# Shaping a nanobody against a Methanomicrobiales thioredoxin

The target is a thioredoxin from Methanomicrobiales, a member of a family of small proteins known for thiol-disulfide exchange.

Target sequence: MGKPVLMDFYAEWCGPCHQQSPIIDKLKQKMGDQVEIKKIDVGIDSEQTRQYAARYDIQFVPTLVIEKDGALIRKLVGVQSLETLESILKPLVGQ

Starting nanobody: EVQLVESGGGLVQAGGSLRLSCAASGFTVSSYFMGWYRQAPGKQRVVVASIRADGSRKYPDSVKGRFTISRDNAKNTVYLQMNSLKPEDTAVYYCAKRLNEETIAPHWGQGTQVTVSS

Modelled complex:
């Protein structure tokens, strides 16, 4: 079974995203070998970004999407604490 | 009903200045998250300035110190002052309206061409 994947949808103009970013950095420091972290910049108008937004109905930033083995586990709108992210991700590691 | 009309683009020599205007109708610019974006040939559209309803402003490092976003609420118009222009600033510039800084989908203007010659 693969690593859980956390997708961080963000934008440079987004103030709350700048609050989320250091938390994601800290998560990567603590769990980066156990969790795949993808940062998706919605400020770039691209086909890939549009496809992700449609797939997960992403309308707001920051939004975090957690997947495991291709299945959606959680979609979290707004700034999330490190504690919250760890509580969701740790049970998924090694499963 | 929402309309954004950009103007003020043109040809300018490197080191020069331009002021872009975004005349808005169908909404009040001071109530929304407004921004300027640009799209250079062969590249994706990217943000170069934003202004929140409370008046605070943000810029990427590539233009910080050279570009200034502002608004005139009486004219319902948003401006982009571009100084010390470089050839790499050549692009179509777009005005964008968002509900707030957290909303992904903007309402776009039609764009205005800026060309900076060496």
């Amino acid at each position: 079974m693969g690593k859980p994947v956390l997708m961080d949808f963000y934008a440079e103009w987004c103030g709350p995203c700048h609050q989320q970013s250091p938390i994601i950095d800290k998560l990567k420091q603590k769990m980066g070998d156990q969790v795949e972290i993808k940062k998706i910049d919605v400020g770039i108008d691209s086909e890939q970004t549009r496809q992700y937004a449609a797939r997960y109905d992403i309308q707001f930033v920051p939004t975090l999407v957690i997947e495991k083995d291709g299945a959606l586990i959680r979609k979290l709108v707004g700034v999330q604490s490190l504690e919250t992210l760890e509580s969701i991700l740790k049970p998924l590691v090694g499963q | 009903e929402v309309q954004l009309v950009e103007s003020g683009g043109g040809l300018v020599q490197a080191g020069g200045s331009l002021r872009l205007s975004c005349a808005a109708s169908g909404f009040t610019v001071s109530s929304y998250f407004m921004g300027w974006y640009r799209q250079a040939p062969g590249k994706q559209r990217v943000v170069v300035a934003s202004i929140r309803a409370d008046g605070s402003r943000k810029y990427p490092d590539s233009v910080k110190g050279r570009f200034t976003i502002s608004r005139d609420n009486a004219k319902n118009t948003v401006y982009l002052q571009m100084n010390s222009l470089k050839p790499e600033d050549t692009a179509v510039y777009y005005c964008a309206k968002r509900l707030n800084e957290e909303t992904i989908a903007p309402h776009w203007g039609q764009g205005t061409q800026v060309t900076v010659s060496s």

The site takes in the target's stretch from Glu12 to Pro16, the loop segments Val42 to Ser46 and Ile58 to Val61, and helical Ala53. It offers aromatic and aliphatic side chains, along with backbone groups free to form hydrogen bonds.

At the start, the binder's Phe33, Tyr37, Val47 and Arg98 lie against target Trp13, while Glu101, Glu102 and Ile104 in its CDR3 loop bond to the target's backbone. Numbering is sequential along each chain and follows no antibody scheme. The best design so far is called the parent sequence. All structures and binding effects here are computed, and none has been measured.

## 1. Positions 50, 58 and 101

Is it favourable to change the binder's serine 50 to leucine, lysine 58 to glutamate and glutamate 101 to tyrosine?

Prediction: No, unfavourable. In the parent sequence, Glu101 hydrogen-bonds to target Trp13 and Gly15, while Ser50 and Lys58 only graze the site. The variant has no reliable modelled pose. Tyrosine may be a poor replacement for the carboxylate, but any of the substitutions could be responsible.

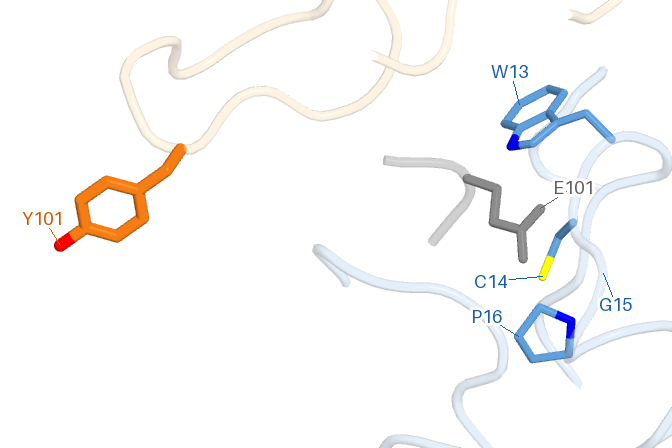
Glutamate 101 (gray) to tyrosine (orange), laid onto the parent's pose, with target Trp13 to Pro16 in blue. These views use one predicted model apiece and draw its polar contacts as dashes; a bond that most other predictions lack is treated as absent in the text.

## 2. Positions 50, 98 and 101

Does changing serine 50 to threonine, arginine 98 to tyrosine and glutamate 101 to isoleucine improve binding?

Prediction: No, it binds worse. Arg98 had rested on target Trp13, and isoleucine cannot reproduce Glu101's side-chain bond to target Gly15. Either change could matter, though the variant's placement is too uncertain to tell.

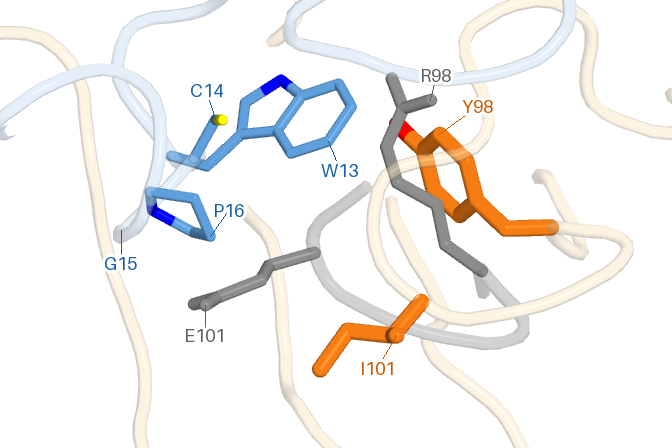
Glutamate 101 to isoleucine and arginine 98 to tyrosine, with target Trp13 to Pro16.

## 3. Positions 101, 102 and 103

True or false: changing glutamates 101 and 102 to arginine and threonine 103 to histidine strengthens binding.

Prediction: False; binding weakens. Both glutamates had touched target Pro16, and no dependable pose emerges without them. Target Gly15 and Pro16 begin a helix, where exposed backbone NH groups generally favour negative charge, so arginine at 101 is plausibly a mismatch.

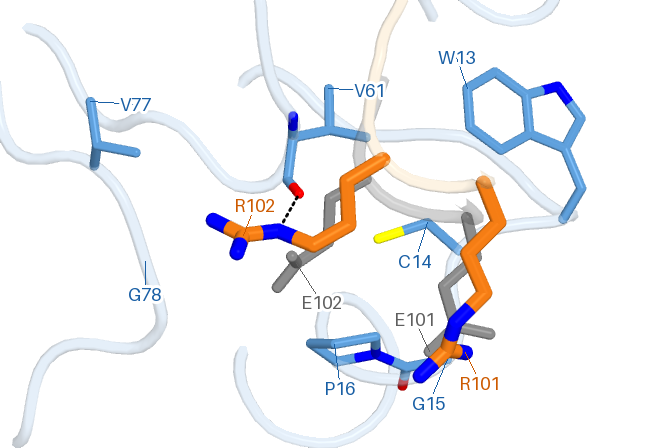
Glutamates 101 and 102 to arginine, with target Trp13 to Pro16 and Val61.

## 4. Position 104

Would isoleucine 104 to leucine be a favourable substitution?

Prediction: Yes, favourable. Leucine keeps the backbone hydrogen bond with target Gln59 and the packing against Val42, Ile58 and Gln59. It trades target Phe60 and Val61 for Trp13, while binder Glu101 loses touch with target Cys14. The two side chains are the same size, so branching farther from the backbone probably fits this hydrophobic patch better. This variant becomes the parent sequence.

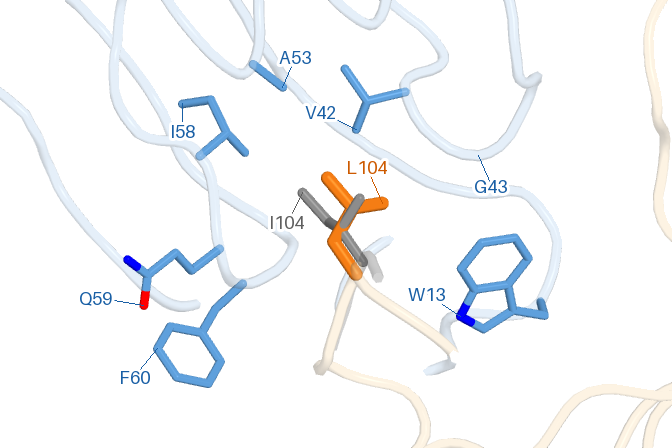
Isoleucine 104 to leucine, with target Trp13, Val42, Ile58, Gln59 and Phe60.

## 5. Position 103

Does threonine 103 to valine make the nanobody bind better?

Prediction: No, binding goes down. Threonine only brushes target Trp13, Gln59 and Phe60, whereas valine settles against Phe60. That looks like a useful hydrophobic gain, so the contacts do not explain the result.

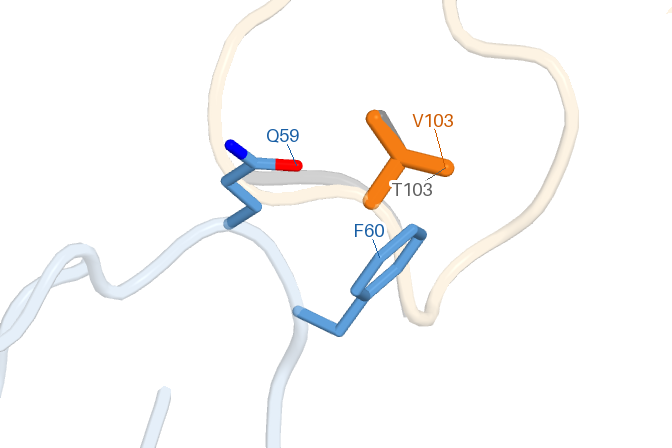
Threonine 103 to valine, with target Gln59 and Phe60.

## 6. Position 101

True or false: glutamate 101 to aspartate strengthens binding.

Prediction: False; binding gets much weaker. Glutamate had bonded to target Trp13 and Gly15 and leaned on Pro16, and the variant cannot be placed with confidence. Aspartate keeps the charge but is one carbon shorter, which suggests that reach matters in this parent sequence.

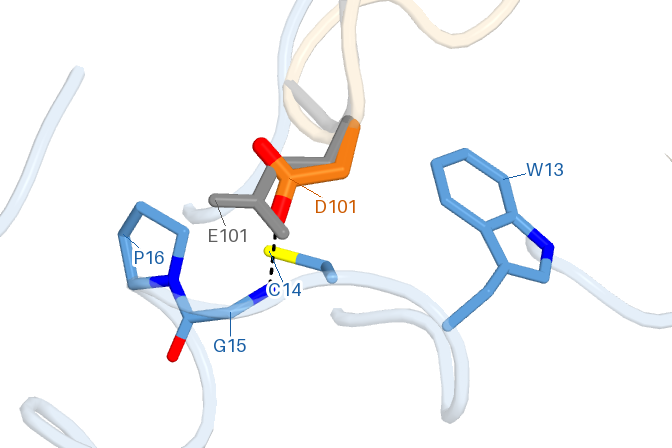
Glutamate 101 to aspartate, with target Trp13 to Pro16.

## 7. Positions 34, 102 and 106

Is it helpful to change methionine 34 to isoleucine, glutamate 102 to asparagine and proline 106 to alanine?

Prediction: Yes, favourable. Asn102 retains the backbone pairing with target Val61 and adds a side-chain hydrogen bond to that residue's backbone. Binder Leu104 gains target Val61 and loses Trp13. Positions 34 and 106 make no lasting target contact but could affect loop shape, so asparagine cannot take sole credit. All three substitutions carry forward.

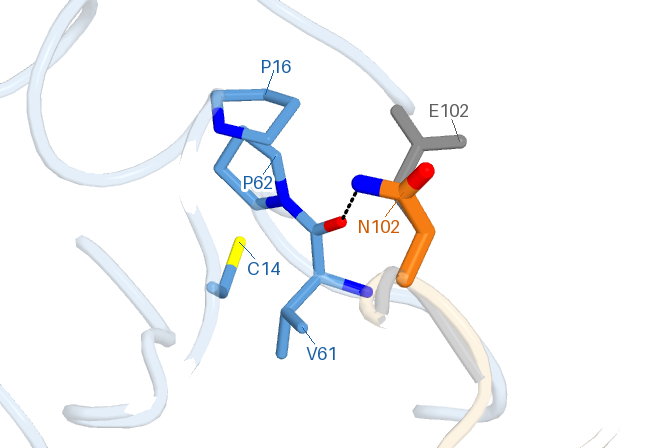
Glutamate 102 to asparagine, with target Cys14, Pro16, Val61 and Pro62.

## 8. Position 98

Does arginine 98 to isoleucine improve binding?

Prediction: No, it binds far worse. Arginine had lain against target Trp13, and with isoleucine there is no convincing pose. A long side chain ending in a flat, positive group suits an indole ring, and short, branched isoleucine probably cannot cover it in the same way.

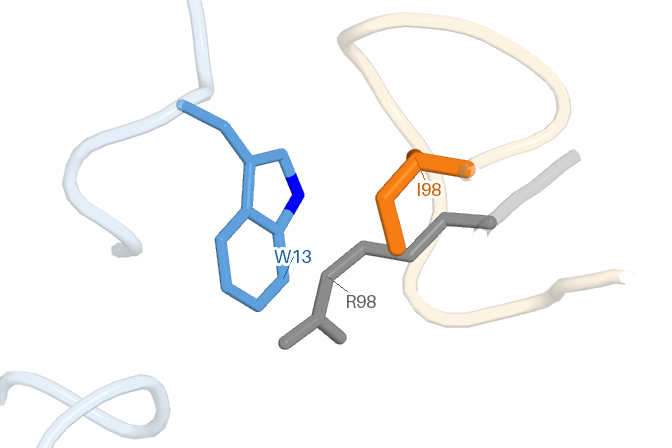
Arginine 98 to isoleucine, with target Trp13.

## 9. Positions 98, 103 and 104

True or false: arginine 98 to methionine, threonine 103 to serine and leucine 104 to glutamine together strengthen binding.

Prediction: False; binding weakens greatly. No trustworthy pose remains. Methionine removes the charge beside target Trp13, and glutamine puts a polar amide where leucine met target Val42, Ile58 and Val61. Both are plausible costs, inseparable here from the change at the lightly engaged position 103.

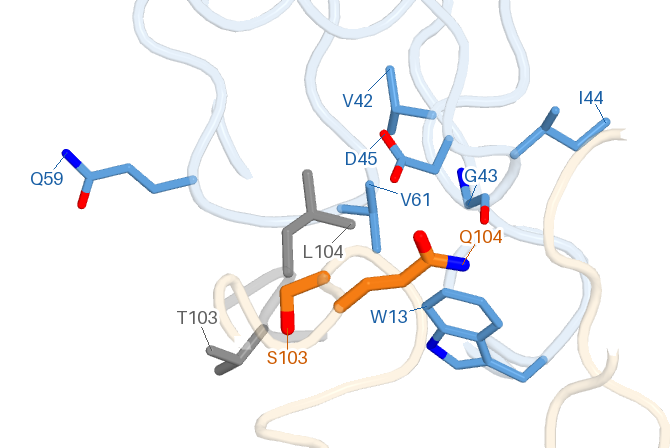
Leucine 104 to glutamine and threonine 103 to serine, laid onto the parent's pose, with target Trp13, Val42, Gln59 and Val61.

## 10. Positions 33, 52 and 103

Would it be favourable to change phenylalanine 33 to histidine, arginine 52 to histidine and threonine 103 to arginine?

Prediction: No, strongly unfavourable. Arg103 reaches target Phe60, but neither histidine holds a target contact, so Phe33's packing on target Trp13 disappears. Binder Glu101 also loses its backbone bond to Trp13, and Leu104 leaves target Val61. The losses around Trp13 seem to outweigh the gain.

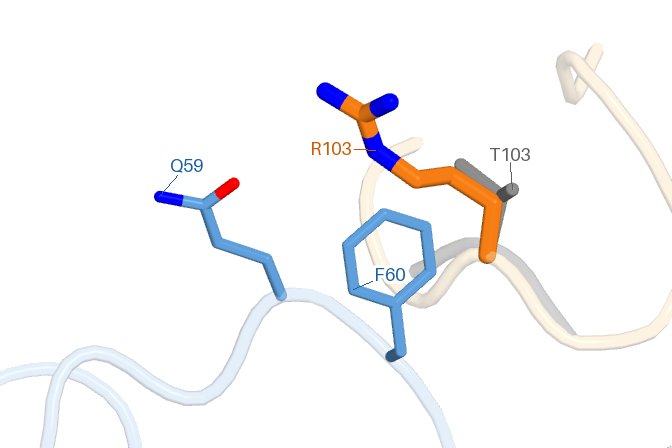
Threonine 103 to arginine, with target Gln59 and Phe60.

## 11. Positions 33, 52 and 104

Does binding improve with phenylalanine 33 to valine, arginine 52 to glutamate and leucine 104 to valine?

Prediction: No, it drops sharply. The pose becomes uncertain. The valines shrink side chains that had met target Trp13 and the Val42 and Ile58 patch, perhaps leaving gaps. Reversing the charge at 52, which had skimmed target Trp13 and Gly15, may also contribute.

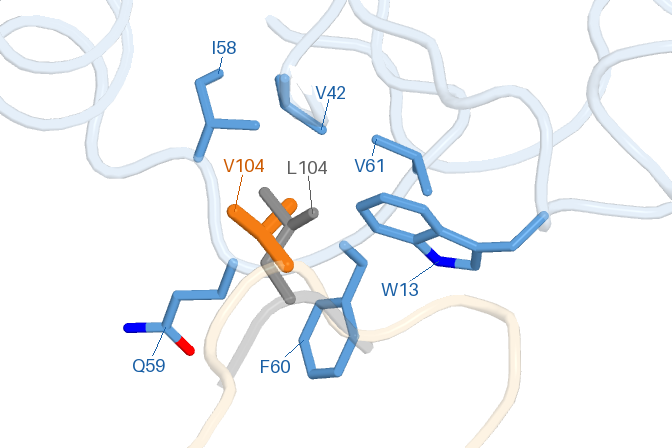
Leucine 104 to valine, with target Trp13, Val42 and Ile58 to Val61.

## 12. Position 102

True or false: asparagine 102 to aspartate strengthens binding.

Prediction: False; binding gets weaker. The backbone pairing with target Val61 survives, but the side-chain bond goes. Aspartate has nearly the same shape without the amide's hydrogen-bond donor, and its unpartnered charge may be costly on this largely nonpolar surface.

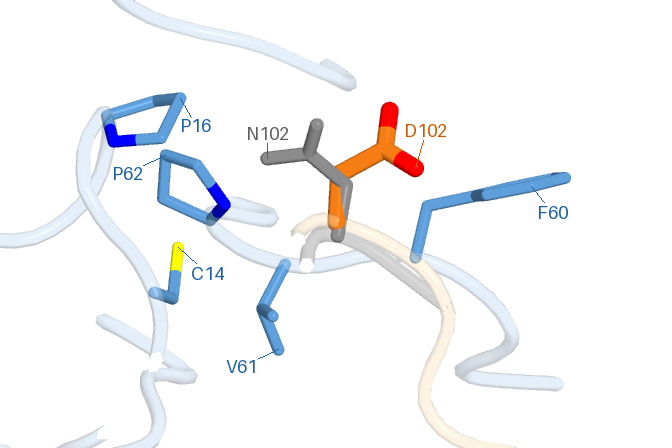
Asparagine 102 to aspartate, with target Pro16, Phe60 and Val61.

## 13. Positions 31, 52 and 101

Are serine 31 to aspartate, arginine 52 to tyrosine and glutamate 101 to aspartate a favourable combination?

Prediction: Yes, favourable. Asp101 keeps only the bond to target Gly15, Tyr52 grazes that same glycine, and Asp31 makes no consistent contact. Binder Val47 gains target Glu12 and Leu104 regains target Trp13, although Asn102 loses its side-chain bond.

Aspartate at 101 was predicted to be very harmful alone in variant 6. The accompanying substitutions, or those from variant 7, may let the binder sit in a way that suits the shorter side chain. All three join the parent sequence.

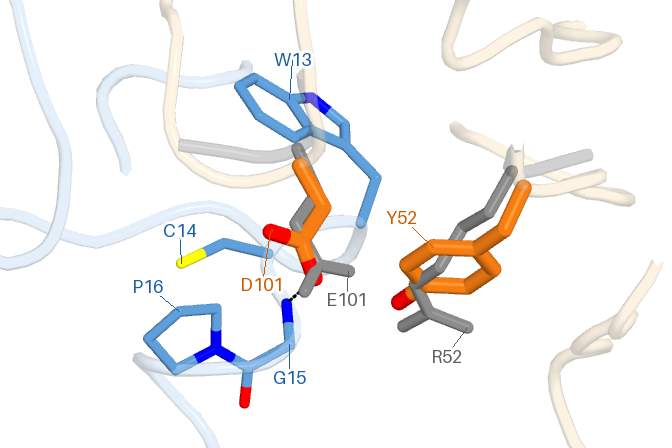
Glutamate 101 to aspartate and arginine 52 to tyrosine, with target Trp13 to Pro16.

## 14. Positions 32, 103 and 105

Do tyrosine 32 to phenylalanine, threonine 103 to valine and alanine 105 to leucine improve binding?

Prediction: No, it stays about the same. Valine again turns a glancing contact with target Phe60 into packing, while positions 32 and 105 have no stable contact before or after. The extra packing brings no evident net benefit, and the parent sequence is retained.

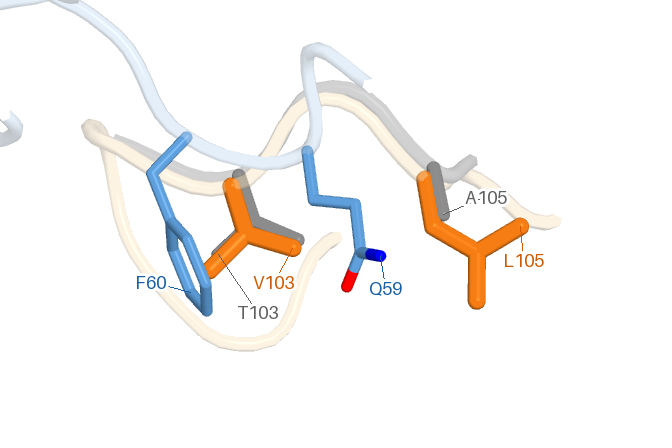
Threonine 103 to valine and alanine 105 to leucine, with target Gln59 and Phe60.

## 15. Positions 50, 101 and 102

True or false: serine 50 to asparagine, aspartate 101 to lysine and asparagine 102 to serine strengthen binding.

Prediction: False; binding becomes far weaker. Asp101 and Asn102 had bonded to the backbone of target Gly15 and Val61 respectively, with Ser50 just reaching target Trp13. The variant finds no reliable pose. Lysine's charged side chain cannot accept a hydrogen bond from Gly15, making it a likely but unproven cause.

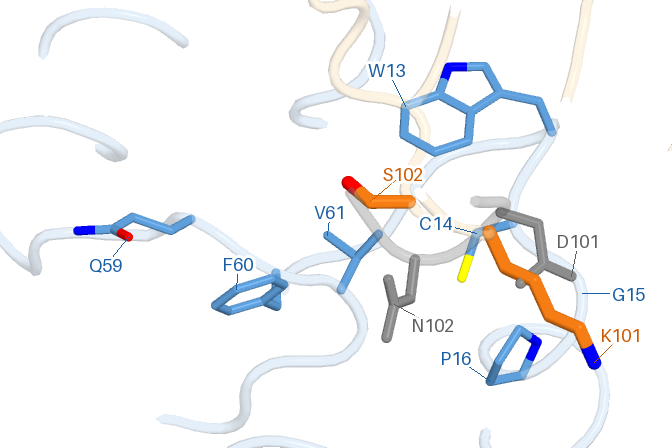
Asparagine 102 to serine and aspartate 101 to lysine, laid onto the parent's pose, with target Trp13 to Pro16, Phe60 and Val61.

## 16. Positions 50, 102 and 105

Is it favourable to change serine 50 to tryptophan, asparagine 102 to tyrosine and alanine 105 to leucine?

Prediction: Yes, favourable. Where serine hardly reached the target, Trp50 presses against Glu12 and Trp13. Tyr102 preserves the backbone pairing with target Val61 and adds packing against Phe60, while Leu105 brushes target Gln59. The binder's framework Arg45 also gains a salt bridge with target Asp45. The larger rings probably cover surface left open before, though no substitution is isolated. All three are kept.

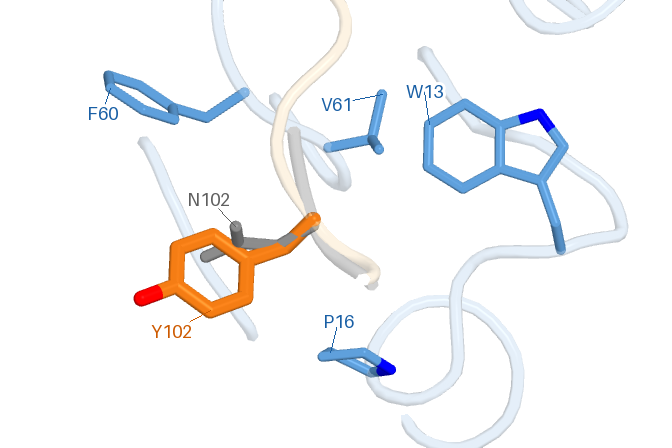
Asparagine 102 to tyrosine, with target Trp13, Pro16, Phe60 and Val61.

## What this target wants from a binder

Variant 16 is the best design overall, with a confidently modelled interface and far better predicted binding than the start. It carries Asp31, Ile34, Trp50, Tyr52, Asp101, Tyr102, Leu104, Leu105 and Ala106.

Final sequence: EVQLVESGGGLVQAGGSLRLSCAASGFTVSDYFIGWYRQAPGKQRVVVAWIYADGSRKYPDSVKGRFTISRDNAKNTVYLQMNSLKPEDTAVYYCAKRLNDYTLLAHWGQGTQVTVSS

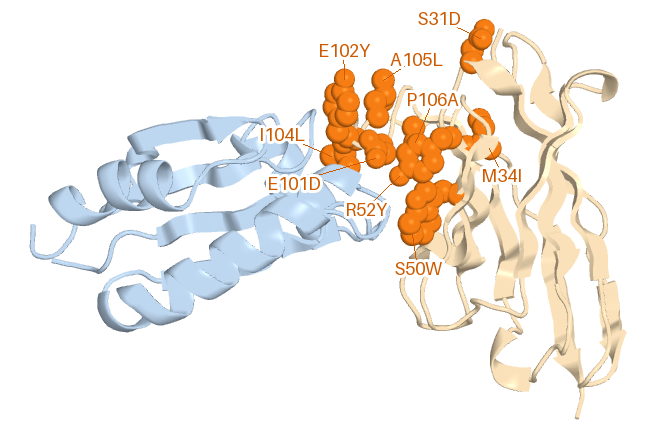
The final complex, with the target pale blue, the binder pale orange and side chains that differ from the start as orange spheres.

The predictions favour surrounding target Trp13 with aromatic and aliphatic side chains, here the binder's Phe33, Tyr37, Val47, Trp50 and Leu104, together with arginine at 98. Toward the edge, binder Gln44 and Arg45 meet target Ile44 and Asp45.

They also favour a CDR3 that bonds to the target's backbone. Position 101 does best with a carboxylate facing target Gly15, its preferred length depending on the surrounding sequence. Position 102 pairs with target Val61, and the improved designs carry neutral asparagine or tyrosine there. Leucine at 104 pairs with target Gln59 while covering Val42 and Ile58.

The predictions argue against isoleucine at 98, aspartate at 102 and valine alone at 103. With less certainty, because these came in combinations, they disfavour positive or hydrophobic residues at 101 and smaller or more polar ones at 33 and 104.